The binder, a nanobody, covers a surface on a DUF4189 domain-containing protein from Luteibacter where several strands lie beside a helix and its adjoining loops. All structures and effects described here are model-based predictions, and none has been tested experimentally.

Target sequence: MLASIGIAALITASCAWAQCATGVNTGGGNCVPPDASGMPGYQPAQGNVPPTPAPVWRDTWGAIVIDSATGGAGTVTDRDTKSDAIRDATRDCESHGATGCKVEMTYYNQCAAVAWGVGGHGIARGPDKAKAEDDAMLSCNESASQCKVVYSGCSLARRVQ

Starting nanobody: EVQLVESGGGLVQTGDSLRLSCAASGSSSLFYAMAWFRQAPGKQRELVARVTNDGRTDYADFAKVRFTISRDTAKQTVYLQMSSLRPEDTAVYYCAVDLFFSRYWGQGTQVTVSS

Structure prediction before any mutation:
């Protein structure tokens, strides 16, 4: 909280891995839970307290598929693999009648957003919907006008233990 | 907010024709697809016909010969011309429009075909 932590003041010193909806550090801006093994807040079992099993996390994948010629689109979340996410998002895009569906993005253990405007669109990932939406809008506004968020969604790590 | 206004349903006799209409509003962006679905009591909602913004049409097998979908892009309105109606066509007919990653549904209009 102090100004003296200035390098990470807006993304505080603990916050390269700051609060994130997923809690899993994937290198894409996600964080693991503070109590996960290997984190600064982890406490191994103490004395006469039975050990708590370490949490086990499973990756979940999402994909965004767009037919840029027609504006048709498809998306999925919470898939076990990247290829399942691609397949299912492509099917979703095609189920709406689009024939030029192309994968725009895959992501895991994080959120993603699309913004659309006159002359283009923007797409981004982020640790939560709000950050992904903001960055998608910034991306869209670089080359398009009248940008609006048209999608945001999350594929978050799932605790399985 | 996207809004859909359906009209044209009703009670008709076997062999009759009906034209369903659905006007969509509330978006400055062009809908990339507009479609009709139907749901008979106790059945799952099923596609009847779809038209995309590039003019392609897709029909369910039962609809290919007897039904025609069309759209007026300037009015953002989709039509379903139904001919040679049969009692098995009795259902609630729903308009649907697709905008980006979202599908929006109308409230439905009842079509009843008596023998």
């Amino acid at each position: 909280m102090l100004a003296s932590i200035g390098i990470a003041a807006l993304i505080t010193a603990s916050c390269a891995w700051a609060q994130c909806a997923t809690g899993v550090n994937t290198g894409g801006g996600n964080c693991v839970p503070p109590d996960a093994s290997g984190m600064p807040g982890y406490q191994p079992a103490q004395g006469n307290v039975p050990p708590t099993p370490a949490p086990v996390w499973r990756d979940t994948w999402g994909a965004i598929v767009i037919d840029s010629a027609t504006g048709g689109a498809g998306t999925v979340t919470d898939r076990d693999t990247k290829s399942d996410a691609i397949r299912d998002a492509t099917r979703d895009c095609e189920s709406h009648g689009a024939t030029g569906c192309k994968v725009e993005m895959t992501y895991y253990n994080q959120c993603a957003a699309v913004a659309w405007g006159v002359g283009g669109h923007g797409i981004a990932r982020g640790p939560d919907k709000a950050k992904a939406e903001d960055d998608a809008m910034l991306s869209c506004n670089e080359s398009a006008s009248q940008c609006k968020v048209v999608y945001s969604g999350c594929s978050l790590a799932r605790r399985v233990q | 907010e996207v809004q859909l206004v359906e009209s044209g349903g009703g009670l008709v006799q076997t062999g009759d024709s009906l034209r369903l209409s659905c006007a969509a509003s509330g978006s400055s962006s062009l809908f990339y697809a507009m479609a009709w679905f139907r749901q008979a009591p106790g059945k799952q909602r099923e596609l009847v016909a779809r038209v995309t913004n590039d003019g392609r049409t897709d029909y369910a097998d039962f609809a290919k010969v007897r039904f025609t979908i069309s759209r007026d892009t300037a009015k953002q309105t989709v039509y379903l011309q139904m001919s040679s109606l049969r009692p098995e066509d009795t259902a609630v007919y729903y308009c649907a429009v697709d905008l980006f990653f979202s599908r929006y549904w109308g409230q439905g209009t009842q079509v009843t075909v008596s023998s």

Numbering is sequential along each chain and follows no antibody scheme. Edited residues belong to the binder, and the residues they contact belong to the target. Each step modifies the baseline, the best design so far.

Step 1 is L30->K + F31->I + R56->K. L30 and F31 in CDR1 make no steady contact, while R56 in CDR2 hydrogen-bonds to the G97 backbone and rests against T99. The variant is predicted to bind less strongly than the baseline. Its placement is uncertain, and no single edit can be blamed.

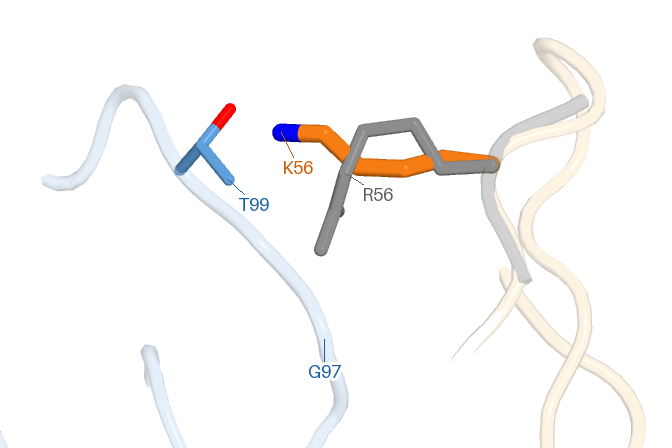
R56->K near target G97 and T99, overlaid on the earlier pose, with the old side chain gray, the new one orange and the target blue. Throughout, dashed lines are the polar contacts of just the one model drawn; some don't hold up in repeat predictions, and the text doesn't count them.

Step 2 is R103->D in CDR3, where the arginine lies against H96 of the helix and hydrogen-bonds to it. Predicted affinity comes out behind the baseline. No reliable pose emerges, but placing a second acid near binder D98, which also engages H96, may be unfavorable.

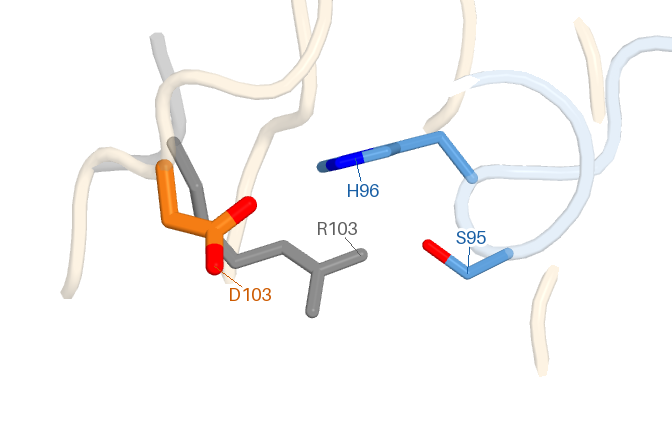
R103->D near target S95 and H96, overlaid on the earlier pose.

Step 3, F100->N, replaces a CDR3 ring that sits on W116 and V150. Computed affinity worsens. The binding geometry is unresolved, though a small polar amide is probably a poor cover for these nonpolar strand residues.

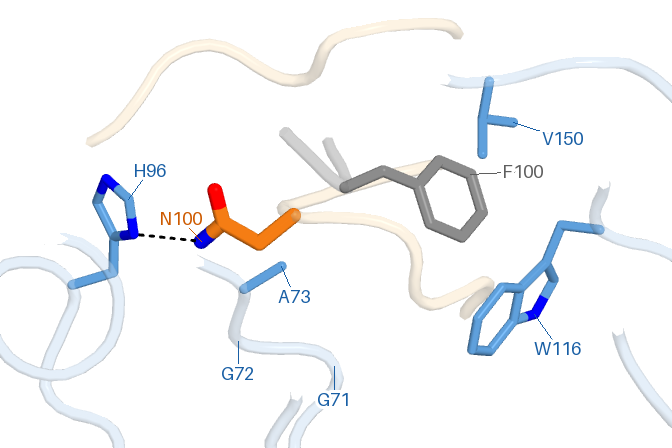
F100->N with target residues including W116 and V150.

Step 4 is S29->F, at a CDR1 serine with no stable contact. Modeling suggests that the binder gains affinity, and this variant becomes the baseline. The new ring meets W116 and K148, while binder F101 loses contact with V150. The gain likely comes from burying more of the tryptophan and the lysine's aliphatic stem.

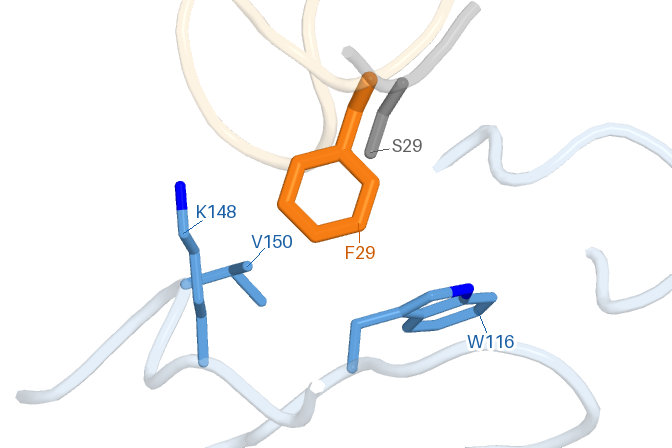
S29->F with target W116, K148 and V150.

Step 5 combines F31->I + Y32->F + D98->R. F31 has no steady partner, Y32 in CDR1 touches G71, G72 and H96, and both Y32 and D98 hydrogen-bond to H96. In the model this looks like a wash, so the baseline stands. I31 stays unengaged, and F32 spreads over T70, G72, H96, G97 and A98. R98 keeps the H96 bond and adds a salt bridge to D92 and a hydrogen bond to the A73 backbone. The contacts do not explain the lack of gain.

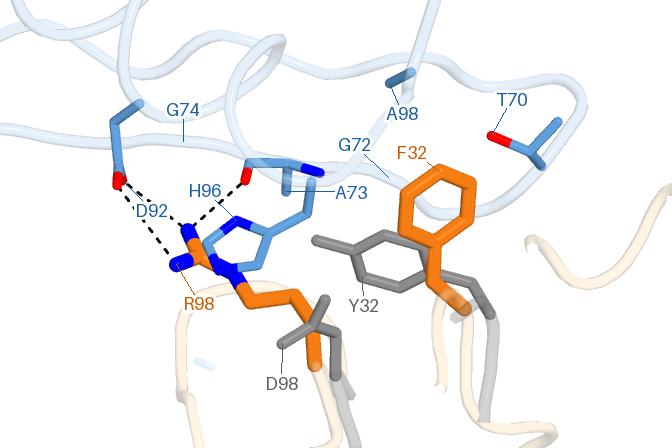
Y32->F + D98->R with target residues including T70, A73, D92 and H96.

Step 6 is L30->R, at a leucine that does not engage the target. The variant is expected to bind about as strongly as the baseline and is not kept. The arginine also finds no partner, which probably accounts for the tie.

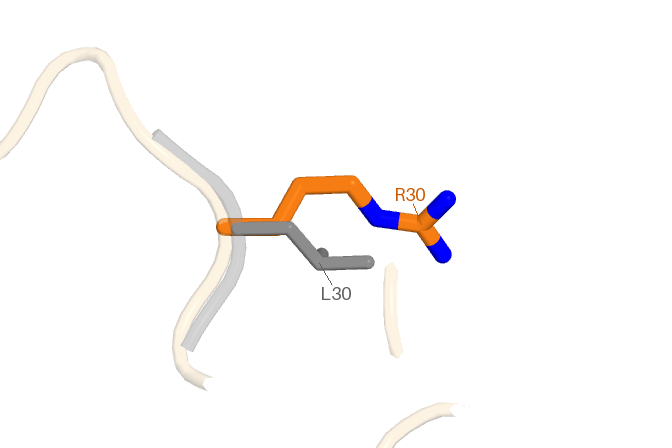
L30->R, with no target residue close enough to be drawn.

Step 7 is T52->K + F101->H. T52 in CDR2 grazes H96 and G97, whereas F101 in CDR3 nestles among I64, I66, A73, G74, T75, V114 and Y151. Predicted affinity falls far behind the baseline, and no dependable pose is found. A polar ring in this largely hydrophobic site is a plausible cause, although the bulkier lysine may contribute.

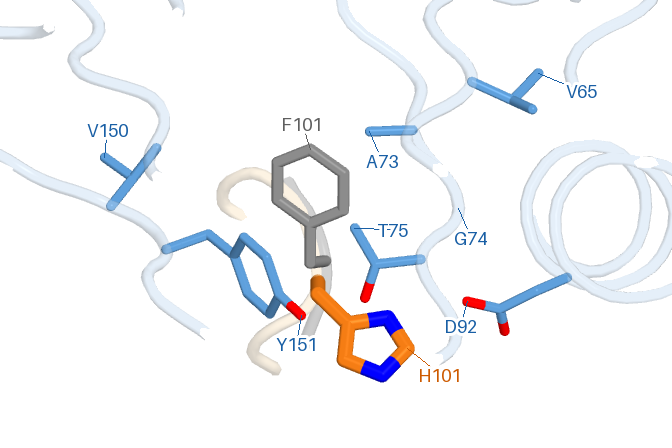
F101->H with target residues including A73, G74, T75 and Y151.

Step 8, Y32->W + F100->D, alters the tyrosine at G71, G72 and H96 and the ring on W116 and V150. Computed affinity worsens sharply. The pose is uncertain, but aspartate may put charge on a nonpolar patch, and tryptophan may crowd the glycines.

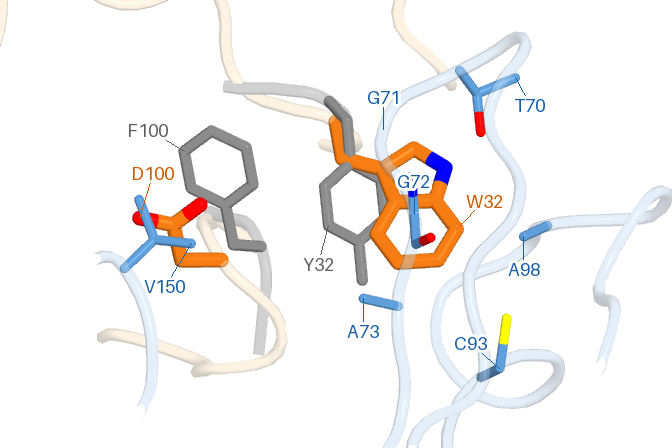
Y32->W + F100->D near target residues including G71, G72 and V150, overlaid on the earlier pose.

Step 9 is L30->K + D98->R + F100->L, changing the unengaged leucine, the aspartate bonded to H96 and the ring on W116 and V150. Modeling suggests a large loss of affinity, with no settled placement. Leucine may lack the flat face that suits W116, though its effect is not separated from the others.

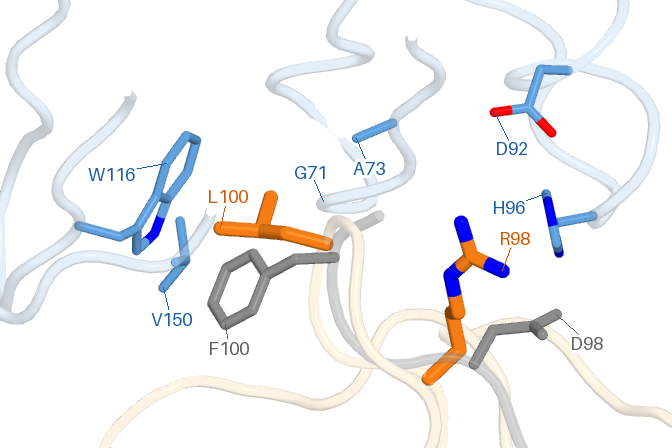
F100->L + D98->R with target residues including D92, H96, W116 and V150.

Step 10 makes D98->R alone, replacing the aspartate bonded to H96. The prediction looks like a setback, and the pose is unreliable. With binder R103 still present, two arginines would converge on H96 and may repel each other, a cost that the other edits in step 5 perhaps offset.

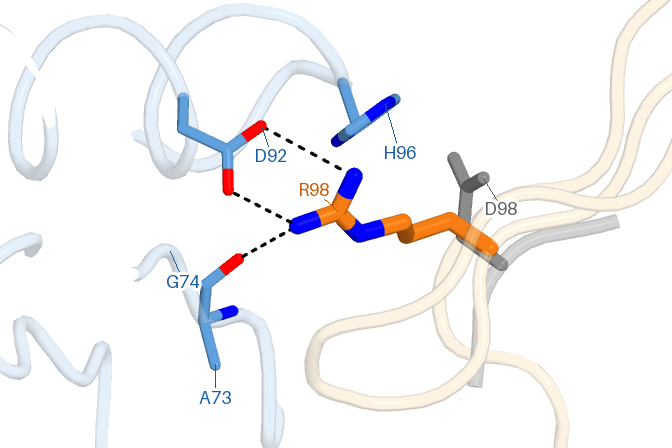
D98->R with target A73, G74, D92 and H96.

Step 11 is R50->L + F100->V. R50 in CDR2 hydrogen-bonds to the S95 backbone and touches H96 and G97, while F100 covers W116 and V150. The variant is predicted to bind far less strongly than the baseline, and it cannot be placed reliably. Leucine's side chain cannot donate that bond and valine offers less surface, so either edit could be responsible.

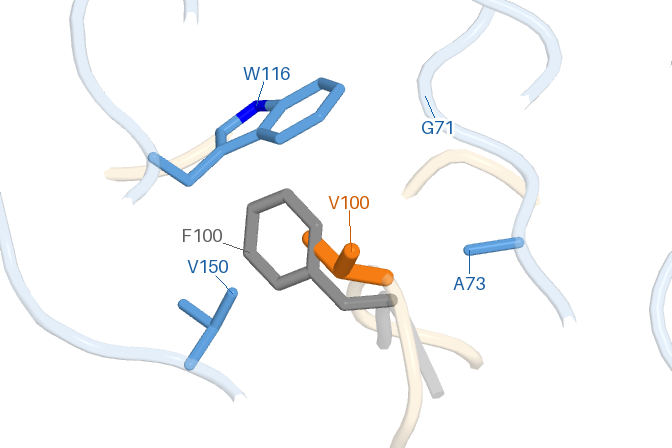
F100->V with target G71, A73, W116 and V150.

Step 12 is Y32->R + R56->E + R103->K. Y32 and R103 both hydrogen-bond to H96, and R56 bonds to the G97 backbone. Expected affinity comes out far behind the baseline, without a trustworthy pose. Losing the ring at 32 and the hydrogen-bond donor at 56 are both plausible causes.

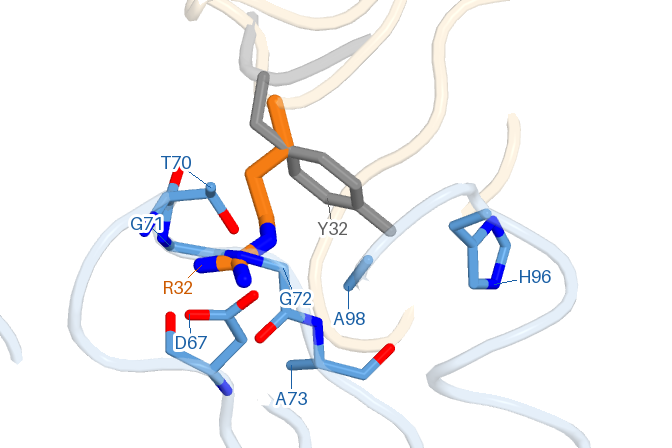
Y32->R near target residues including G71, G72 and H96, overlaid on the earlier pose.

Step 13 is D58->E + D98->R + R103->D. D58 in CDR2 only brushes G97, while D98 and R103 each hydrogen-bond to H96. Computed affinity improves greatly, and all three edits are carried forward. R98 forms a salt bridge with D92, bonds to the A73 backbone and lies against H96. D103 hydrogen-bonds to H96, and E58 makes no steady contact.

Each CDR3 edit was unfavorable alone, which suggests that they work as a pair. Swapping the charges lets arginine reach target D92 while avoiding like charges at 98 and 103. A contribution from E58 cannot be excluded.

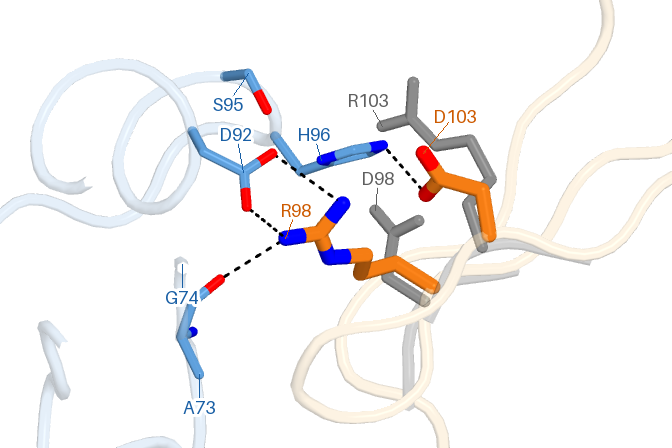
D98->R + R103->D with target residues including A73, D92 and H96.

Step 14 is Y32->F + D54->N. Y32 now touches T70, G72, H96 and A98 and hydrogen-bonds to the A98 backbone, while D54 in CDR2 skims T70. Modeling suggests a gain in affinity, and both edits join the baseline. F32 gives up the hydrogen bond but adds G97 to its contacts, and N54 remains peripheral. Binder T52, R56 and F100 pick up G97, T99 and G71, respectively. Closer seating may explain the gain, but neither edit can be credited alone.

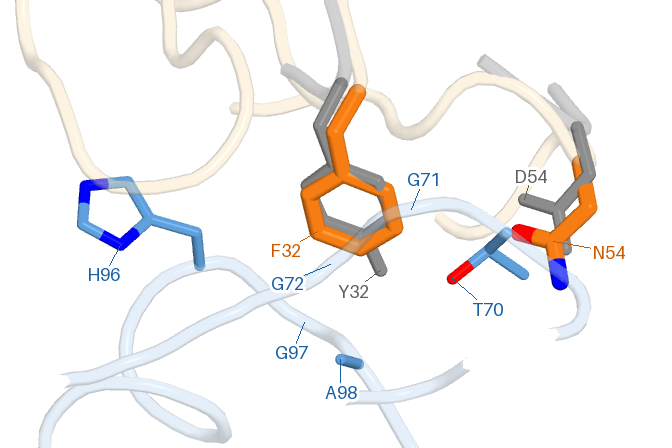
Y32->F + D54->N with target residues including T70, H96, G97 and A98.

Step 15 is F29->E + R98->M. F29 rests on W116, K148 and V150, and R98 engages D92, A73 and H96. In the model this looks like a major step backward. E29 forms a salt bridge with K148 but leaves W116 and V150, and M98 retains only H96. The new ion pair apparently cannot repay the lost packing and arginine bonds.

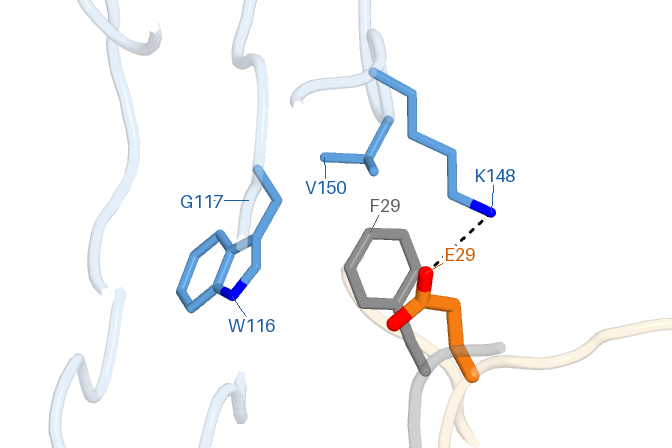
F29->E with target W116, G117, K148 and V150.

Step 16 is N53->R in CDR2, where the asparagine hydrogen-bonds to the T70 backbone. The variant is predicted to bind less strongly than the baseline. R53 keeps the bond and leans on T70, while binder R56 loses T99. The longer side chain may disturb the loop, but the contacts do not clearly explain the decline.

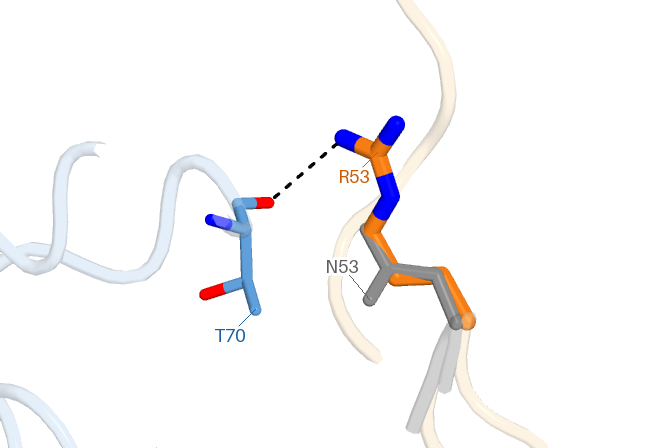
N53->R with target T70.

Step 17 is R56->K alone, at the arginine that bonds to the G97 backbone and touches T99. Predicted affinity comes out even, and the baseline is retained. K56 only grazes both residues, suggesting that this hydrogen bond contributes little.

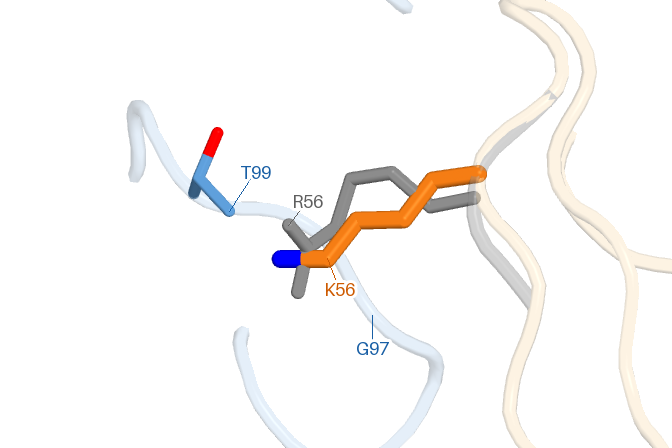
R56->K with target G97 and T99.

The best design is the one from step 14, carrying S29->F + Y32->F + D54->N + D58->E + D98->R + R103->D. It is predicted to bind far more strongly than the starting nanobody, and its interface is modeled with confidence.

Final nanobody: EVQLVESGGGLVQTGDSLRLSCAASGSSFLFFAMAWFRQAPGKQRELVARVTNNGRTEYADFAKVRFTISRDTAKQTVYLQMSSLRPEDTAVYYCAVRLFFSDYWGQGTQVTVSS

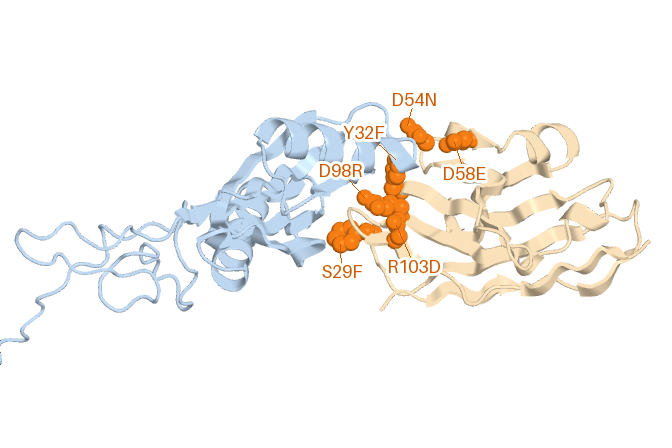
The whole final complex, with the target pale blue, the binder pale orange and side chains that differ from the start as orange spheres.

The predictions favor aromatic cover of the target's strands: binder F29 and F100 over W116 and V150, and F101 in the site around I64, I66, V114 and Y151. At the helix they favor binder R98 reaching D92, paired with D103 bonding to H96. Phenylalanine at 32 suits the loop surface from T70 to A98, while binder R50 and N53 supply hydrogen bonds to the target backbone. Position 30 tolerates arginine, and 56 tolerates lysine.

The predictions disfavor a small polar residue at 100, arginine at 53, and like charges at 98 and 103. Smaller aliphatic residues at 100, histidine at 101 and glutamate at 29 also appear worth avoiding, although each was tried only alongside other edits.